# Nanobody swaps against Arabidopsis DOWNSTREAM OF FLC

The target is the protein DOWNSTREAM OF FLC from Arabidopsis thaliana.

Target sequence: VGTPFHIEGSVYCDTCRFGFETIATQYIRGARVRIVCKDRVTLKSELVGVAVTGPDGKYKVAVRGDRQDQQCLAELVHSPLSRCQEADPGRSTATVILTRSNGAASTRHYANAMGFFRDEPLRGCAALRKRYLADGDNRAI

Starting nanobody, numbered sequentially rather than by an antibody scheme: QLQLVESGGGLVQAGGSMRLSCAASRNFGPYVMGWHRQAPGKQRELVAKINRDTTTLADSVKGRFTISRDNTKNTVYLQMNSLKVEDTAVYYCAAFDPSILEFYWGQGTQVTVSS

The predicted pose of the binder on its target:
């Protein structure tokens, strides 16, 4: 039956609504995530795992079986953080690769971080935006 | 006012390793500390951050980079392993004070990864 794959990922609150993580990002405890695999030929989907993020906003889930012939995604399900429950459509899924062909000894796989938008940006986000989205010289800071 | 000074940058070959340091002018216990980078013509991006014992790494560096801190030296480190040419950038140390929503930035240190 073999050693299961261990998927690790994180769920964040996009406190500035930028569409990516910043130093001001808040990680969401208790967020729910599911792992869904779709057969590449039949296109049928299978729920292969569920997880809830811990205090640091990270989740771990074990999935059994080599799924070389499937496309697998981690997907956001729910945020318990009342002001941060709008899933970012650009960050609401993350590809996971569940095959042993990438190095038989490794069972740990990192999924991209997924995020919900905060209802309103934090007060300091305008200044922070200039740091992340500026022209790329000293004037940006 | 918190001051941050980066060091440790330079030239390194692809596949190599490098450690960056960020010295803070005072205790950074209440701050979220982080590393950012900006390649020529690119948007600045978060690389790693540490809040107390909780660490977070950007998707592009997970498994290769590690962030840590030494509270006795008021210093934050970025250990960069398995470096790639696309890691070439100016790396900035930053701090965020969540109690007053203020940000502090260092002046940057250049990291150049040659093929």
């Amino acid at each position: 039956v073999g050693t299961p794959f261990h998927i690790e990922g994180s769920v964040y609150c996009d406190t500035c609504r930028f569409g990516f993580e910043t130093i001001a990002t808040q990680y969401i405890r208790g967020a729910r995530v599911r792992i869904v695999c779709k057969d590449r030929v039949t296109l049928k989907s299978e729920l292969v795992g569920v997880a809830v993020t811990g205090p640091d906003g990270k989740y771990k889930v074990a999935v059994r079986g080599d799924r070389q012939d499937q496309q697998c995604l981690a997907e956001l399900v729910h945020s318990p953080l009342s002001r941060c429950q709008e899933a970012d459509p650009g960050r609401s899924t993350a590809t996971v690769i569940l095959t042993r062909s990438n190095g038989a000894a490794s069972t740990r796989h990192y999924a991209n971080a997924m995020g919900f938008f905060r209802d309103e940006p934090l007060r300091g986000c305008a200044a922070l935006r200039k740091r992340y989205l500026a022209d790329g010289d000293n004037r940006a800071i | 006012q918190l001051q941050l000074v980066e060091s440790g940058g330079g030239l390194v070959q692809a596949g190599g390793s490098m450690r960056l340091s960020c010295a803070a002018s005072r205790n950074f216990g209440p701050y979220v500390m982080g590393w950012h980078r900006q390649a020529p013509g690119k948007q600045r991006e978060l690389v790693a951050k540490i809040n107390r014992d909780t660490t977070t790494l950007a998707d592009s560096v997970k498994g290769r980079f590690t962030i840590s801190r030494d509270n006795t030296k008021n210093t934050v480190y970025l250990q960069m392993n398995s470096l790639k040419v696309e890691d070439t950038a100016v790396y900035y140390c930053a701090a965020f004070d969540p109690s007053i929503l203020e940000f502090y930035w260092g002046q940057g240190t250049q990291v150049t990864v040659s093929s």

Nothing here was tested at the bench; all structures and effects on binding are a model's predictions.

## Step 1: Thr56His and Phe96Tyr

Q: What happens when the binder takes Thr56His in CDR2 and Phe96Tyr in CDR3?

A: Predicted affinity falls sharply. In the starting design, binder Thr56 rests against target Tyr27, and binder Phe96 covers target Ile23 and Ala24. After the swaps, the model cannot place the nanobody reliably, so there are no trustworthy new contacts to explain the loss. Neither swap is kept.

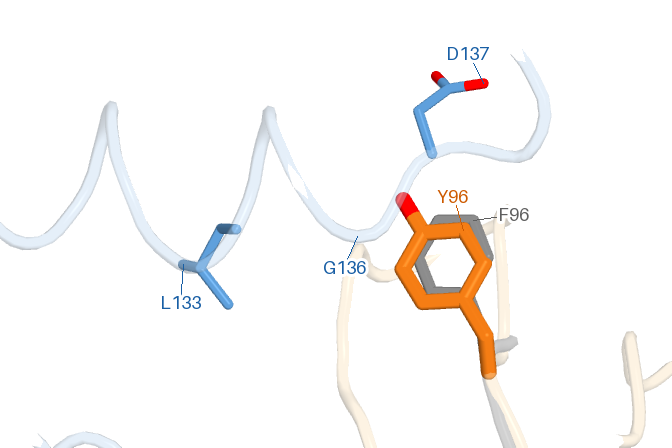
Phe96Tyr with the earlier binder superimposed, showing the old side chain in gray, the new in orange, and target Leu133, Gly136 and Asp137 in blue. Only one of the repeated predictions is pictured each time, with dashes for its possible hydrogen bonds; the text follows the consensus of the predictions, so the two can differ.

## Step 2: Ala95Phe and Leu101Gln

Q: How does the starting design respond to Ala95Phe and Leu101Gln, both in CDR3?

A: Predicted binding is reduced, and the pair is dropped. Binder residue 95 only grazes target Ile23 in either form. Gln101 keeps leucine's contact with target Arg123 and adds hydrogen bonds to the backbone of Arg123 and Gly124. Framework contacts shift, however: binder Gln43 leaves target Leu133, and binder Arg44 trades target Arg131 and Tyr132 for a salt bridge to Asp135. That rearrangement may cost more than the new bonds return.

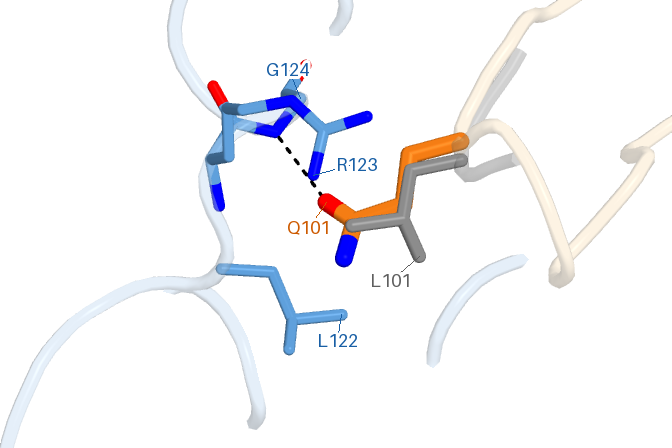
Leu101Gln beside target Leu122, Arg123 and Gly124.

## Step 3: Thr56Leu and Phe96Met

Q: What do the nonpolar swaps Thr56Leu and Phe96Met do?

A: They are slightly disfavored by the calculation and are not kept. Binder Leu56 reaches target Lys58 as well as Tyr27, while flexible Met96 still covers target Ile23 and Ala24. Small losses elsewhere may tip the balance: binder Arg44 loses its backbone hydrogen bond to target Tyr132, and binder Phe103 slips off target Ala24.

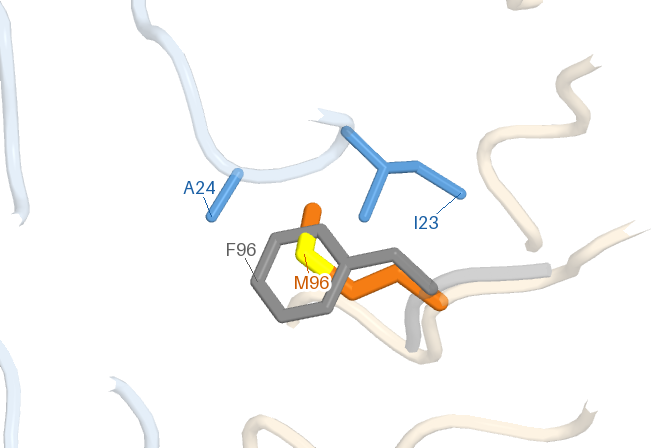
Phe96Met beside target Ile23 and Ala24.

## Step 4: Lys49His, Thr56Trp and Phe96Val

Q: What follows from combining Lys49His and Thr56Trp in CDR2 with Phe96Val?

A: Predicted binding is greatly reduced, and all three are discarded. Binder Lys49 normally donates hydrogen bonds to the backbone of target Thr22, Ile23 and Thr25 while lying against Ile23 and Tyr27. The variant has no dependable bound structure. Histidine is shorter and mostly uncharged, so it plausibly cannot sustain this network, though the other swaps may contribute.

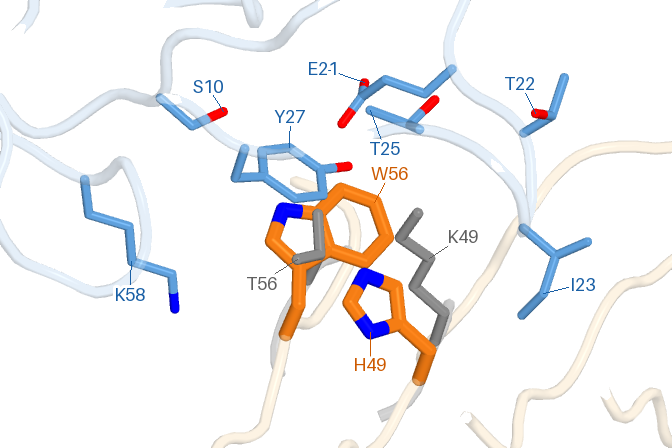
Lys49His and Thr56Trp with target residues including Thr22, Ile23, Thr25, Tyr27 and Lys58.

## Step 5: Thr56His, Leu57Tyr and Phe96Tyr

Q: What if Thr56His and Phe96Tyr are joined by Leu57Tyr in CDR2?

A: Predicted binding is about unchanged, so the start remains the best design so far. Binder His56 retains target Tyr27, touches target Asp56 and hydrogen-bonds to its backbone. Binder Tyr96 covers target Ile23 and Ala24, while binder Arg44 loses its backbone bond to target Tyr132. Only Leu57Tyr separates this variant from step 1, so it appears to offset that loss. The contacts do not show how, since neither residue at 57 steadily meets the target.

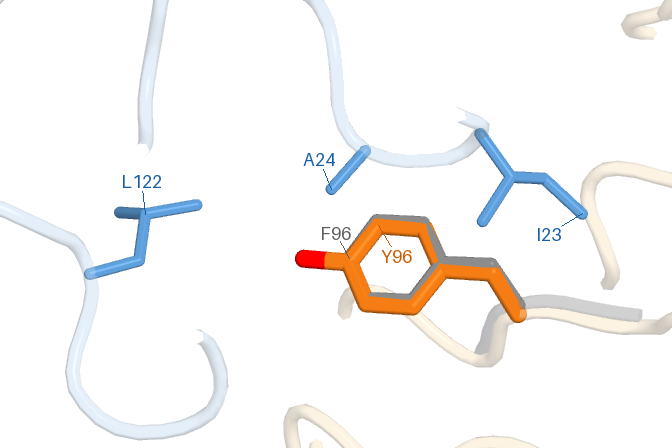
Phe96Tyr beside target Ile23, Ala24 and Leu122.

## Step 6: Thr56Phe and Ile100Asp

Q: How does Thr56Phe fare alongside Ile100Asp in CDR3?

A: Predicted affinity probably falls, and the pair is set aside. Binder Phe56 extends from target Tyr27 onto Asp56 and Lys58, but its ring has no polar group for hydrogen bonding. Binder Asp100, like isoleucine, merely brushes target Arg123 and forms no salt bridge. Binder Phe103 also loses target Gly124, which may count against the design.

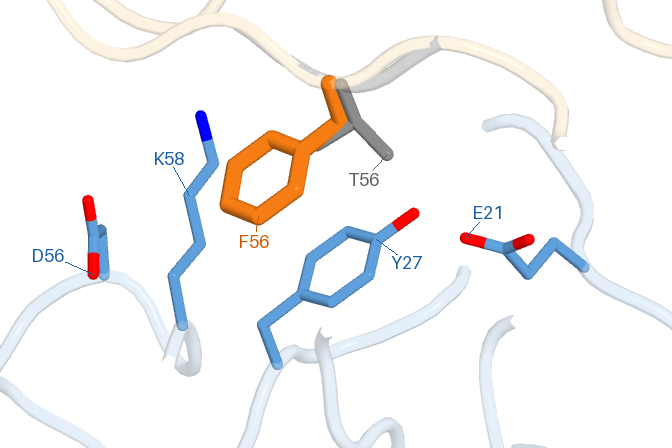
Thr56Phe among target Glu21, Tyr27, Asp56 and Lys58.

## Step 7: Thr56Tyr and Ala95Val

Q: What is the effect of Thr56Tyr with Ala95Val?

A: The calculation strongly disfavors them, and the start is retained. Beforehand, binder Thr56 touches target Tyr27 and binder Ala95 scarcely reaches target Ile23; afterward, the binder's placement is uncertain. Added bulk at either site could be responsible, but the two effects cannot be separated.

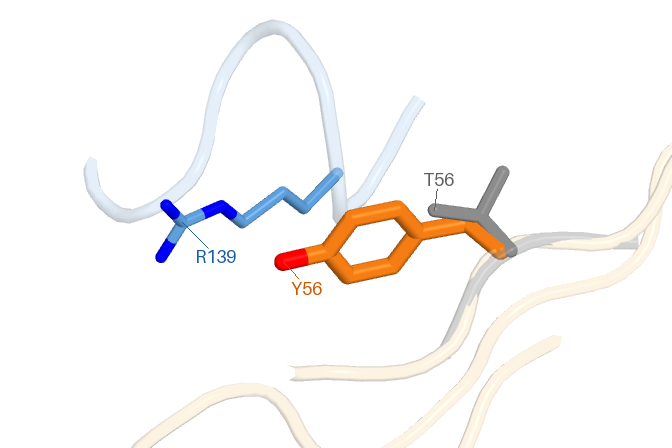
Thr56Tyr with target Arg139, the earlier binder superimposed.

## Step 8: Gly34Ile and Ala94Val

Q: What comes of Gly34Ile in CDR1 and Ala94Val in CDR3?

A: Predicted affinity falls steeply, so neither carries forward. Both small binder residues originally sit just within reach of target Ile23. Larger ones might seem able to grip it, yet no reliable complex emerges. The branched side chains may crowd the space that Ile23 occupies or disturb the nanobody's own packing.

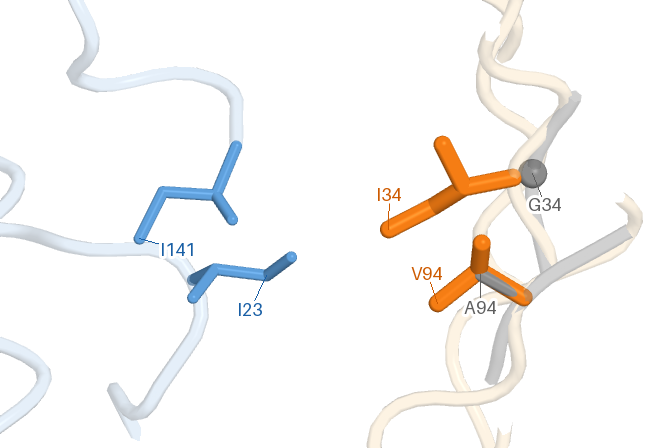
Gly34Ile and Ala94Val with target Ile23 and Ile141, the earlier binder superimposed.

## Step 9: Arg52Asp and Phe96Leu

Q: What does a CDR2 charge reversal, Arg52Asp, do together with Phe96Leu?

A: Predicted affinity rises, making this the best design so far. Binder Leu96 covers target Ile23 and Ala24 as phenylalanine does, a reasonable match for two nonpolar residues. Binder position 52 has no lasting target contact in either form, and binder Arg44 stops touching target Arg131. These contacts leave the gain unexplained, and either swap could account for it.

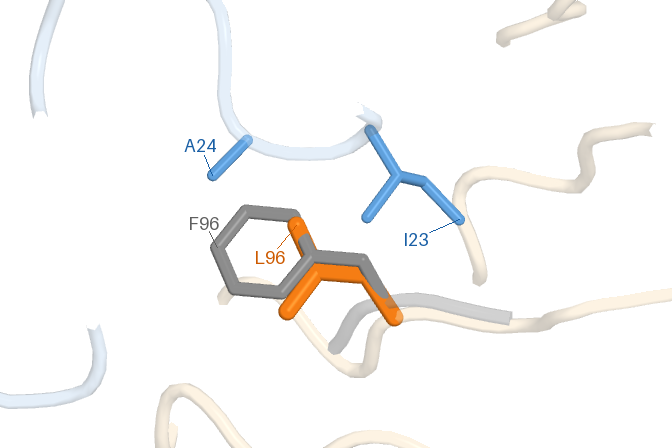
Phe96Leu beside target Ile23 and Ala24.

## Step 10: Thr55Ala, Thr56His and Leu101Asn

Q: With Asp52 and Leu96 in place, what do Thr55Ala, Thr56His and Leu101Asn do?

A: Predicted binding is improved, and all three carry forward. Binder residue 55 hydrogen-bonds to target Lys58 through its own backbone, so alanine preserves the link. Binder His56 keeps target Tyr27, adds contact with Asp56 and Lys58, and bonds to the Asp56 backbone. Binder Asn101 gives up leucine's contact, here with target Leu122, and only skims Arg123 and Gly124. Binder Lys62 gains a bond to the backbone of target Ala111. Histidine's polar ring is a plausible contributor, although step 1 shows that it guarantees nothing.

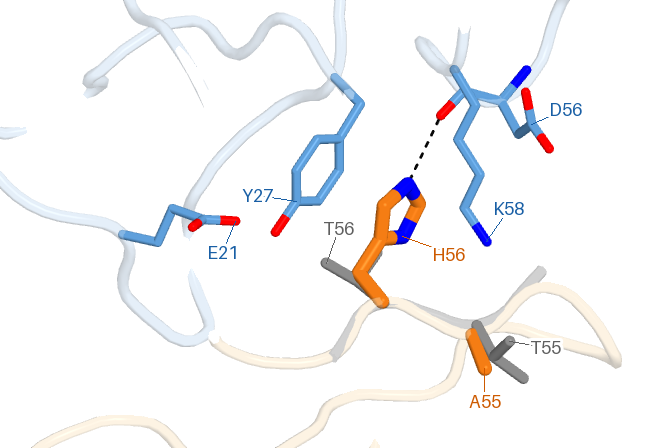
Thr56His and Thr55Ala among target Glu21, Tyr27, Asp56 and Lys58.

## Step 11: Lys49Val and His56Leu

Q: How does this design respond to Lys49Val and His56Leu?

A: Predicted affinity drops a long way, and both are rejected. The model no longer settles on a binding geometry. Binder Lys49 and His56 both hydrogen-bond to the target backbone and lean on target Tyr27, and hydrocarbon side chains cannot replace those bonds. Since Leu56 accompanies only a slight decline in step 3, losing lysine may be the larger problem.

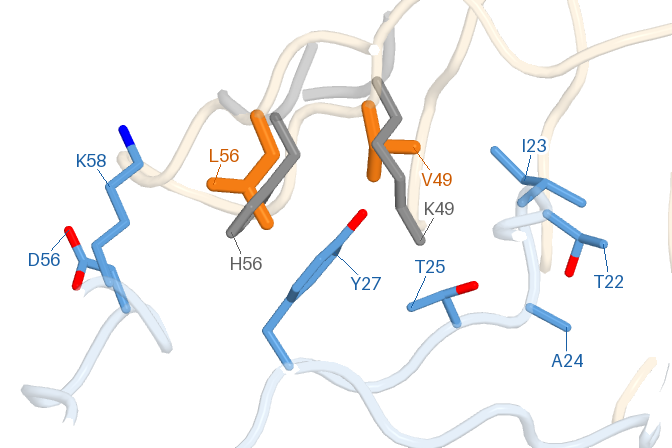
His56Leu and Lys49Val with target residues including Thr22, Ile23, Thr25, Tyr27 and Asp56.

## Step 12: His56Val and Asn101Glu

Q: Where do His56Val and Asn101Glu lead?

A: The pair is heavily disfavored by the calculation, leaving the step 10 design in place. Binder Val56 retains only target Tyr27. Binder Ala55 loses its bond to target Lys58, and binder Lys62 leaves target Tyr110 and Ala111. Binder Glu101 gains hydrogen bonds to the backbone of target Arg123 and Gly124, but these apparently cannot repay the losses around CDR2.

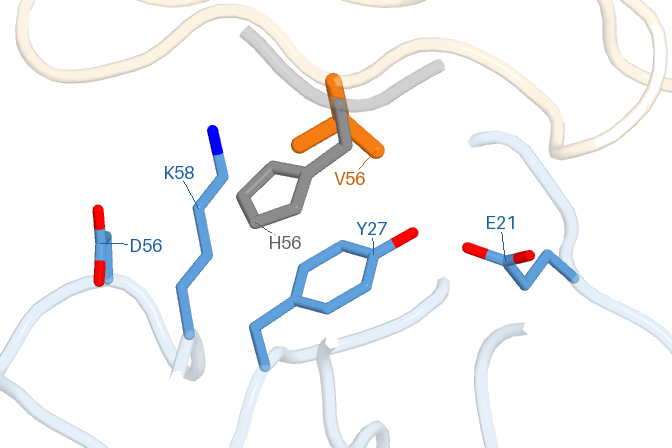
His56Val among target Glu21, Tyr27, Asp56 and Lys58.

## Step 13: Asn51Tyr, Asp52Arg and Asn101Tyr

Q: What results from Asn51Tyr and Asp52Arg in CDR2, plus Asn101Tyr?

A: Predicted binding is much reduced, and none is kept. Before the swaps, binder residues 51 and 52 make no stable target contact, and Asn101 lightly touches target Arg123 and Gly124. The new complex is too uncertain to interpret. Arg52 is tolerated in the starting design, so the tyrosines may share responsibility, perhaps by altering loop shape.

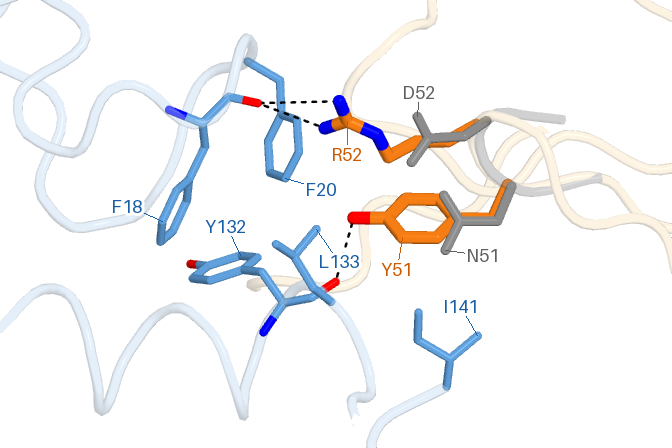
Asn51Tyr and Asp52Arg with target Phe18, Phe20, Tyr132, Leu133 and Ile141, the earlier binder superimposed.

## Step 14: Leu57Tyr and Leu96Tyr

Q: What happens when the step 10 design receives Leu57Tyr and Leu96Tyr?

A: The calculation favors the pair, and this becomes the best design so far. Binder Tyr96 offers an aromatic face to target Ile23 and Ala24, the same residues leucine covers, while position 57 still lacks a steady target partner. Binder Arg44 regains target Arg131, and binder Lys62 loses its bond to target Ala111. Steps 1 and 5 suggest an indirect benefit from Tyr57, but the contacts give no clear cause.

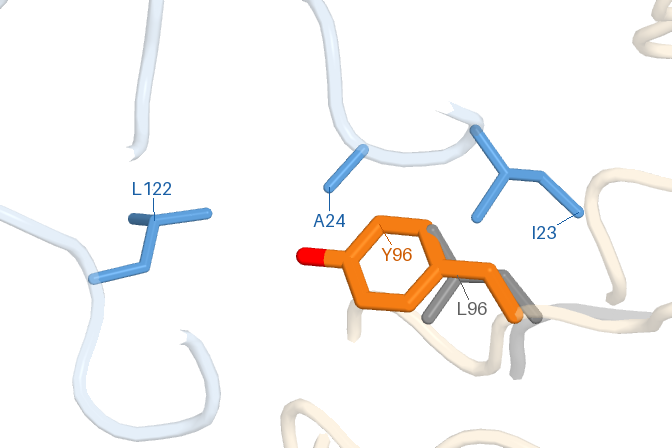
Leu96Tyr beside target Ile23, Ala24 and Leu122.

## Step 15: His56Tyr and Phe103Gln

Q: How does His56Tyr fare with Phe103Gln in CDR3?

A: Predicted affinity falls severely, and both are discarded. The nanobody adopts a different pose, in which neither new residue holds a target contact. Gone are the bond from binder His56 to the target Asp56 backbone and the packing of binder Phe103 against target Ile23, Ala24, Gly124 and Leu128. Polar glutamine is probably a poor match for that nonpolar patch, and tyrosine may be too long at 56.

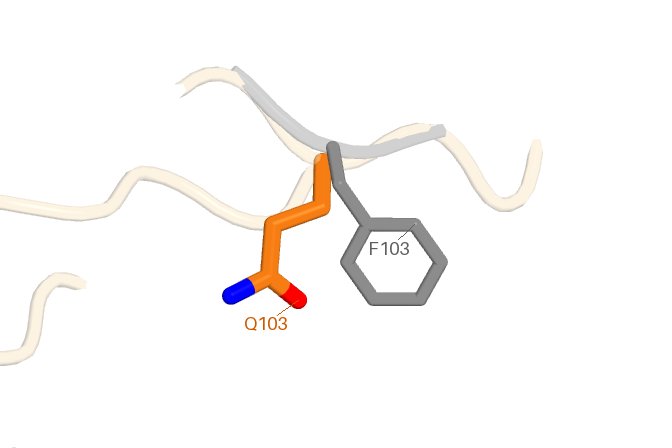
Phe103Gln with the earlier binder superimposed and no target residues drawn.

## Step 16: Asn51Asp and Tyr96Leu

Q: What do Asn51Asp and Tyr96Leu do to the step 14 design?

A: Predicted binding is essentially unchanged, and the swaps are not adopted. Binder position 51 still makes no steady target contact, and Leu96 takes over target Ile23 and Ala24. Binder Arg44 gains a salt bridge to target Asp135, and binder Asn101 bonds to the backbone of target Arg123, without net benefit. Leucine and tyrosine seem similarly suitable at 96, unless Asp51 masks a difference.

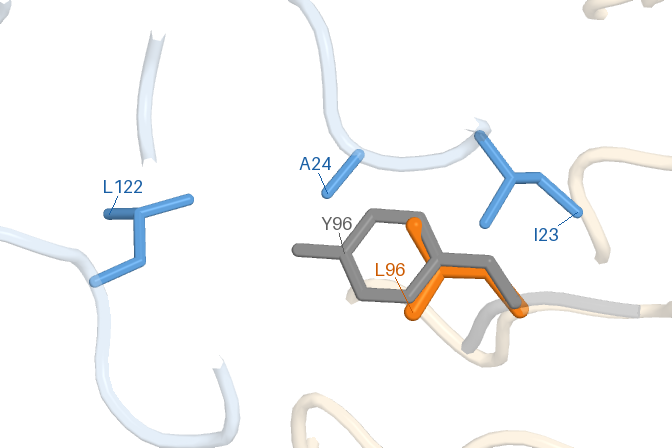
Tyr96Leu beside target Ile23, Ala24 and Leu122.

## The resulting design

The best design overall comes from step 14 and carries Arg52Asp, Thr55Ala, Thr56His, Leu57Tyr, Phe96Tyr and Leu101Asn. Its predicted binding is far better than the start's, and its interface is modelled with confidence.

Final sequence: QLQLVESGGGLVQAGGSMRLSCAASRNFGPYVMGWHRQAPGKQRELVAKINDDTAHYADSVKGRFTISRDNTKNTVYLQMNSLKVEDTAVYYCAAYDPSINEFYWGQGTQVTVSS

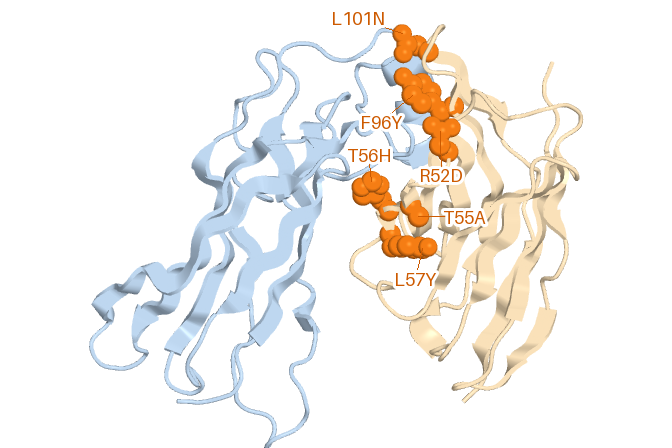
The whole final complex, with the target pale blue, the binder pale orange and side chains that differ from the start as orange spheres.

## What this target wants from a binder

The predictions favor nonpolar cover over target Ile23 and Ala24, supplied by binder Phe103 and by tyrosine or leucine at 96. Beside that patch, they favor side chains that both lie against target Tyr27 and hydrogen-bond to the target backbone: a long, charged lysine at binder 49 and a compact, polar histidine at 56. Alanine suffices at 55, where the backbone does the work. Binder Asp52, Tyr57 and Asn101 accompany predicted gains with little or no direct contact.

The favored design also uses its framework. Binder His36 hydrogen-bonds to target Tyr132, which binder Gln43 and Trp105 also touch. Binder Leu46 lies on target Glu21 and Thr22, while binder Asp59 and Lys62 meet the target stretch from Tyr110 to Ala113. These positions were never varied.

The calculation disfavors designs that replace binder Lys49 or Phe103, enlarge the small residues at 34, 94 or 95, or put aliphatic or larger aromatic side chains at 56. Because the swaps come in groups, these preferences for individual positions remain inferences. Extra hydrogen bonds near target Arg123 bring no consistent predicted gain, so each new contact is best weighed against what the rest of the interface loses.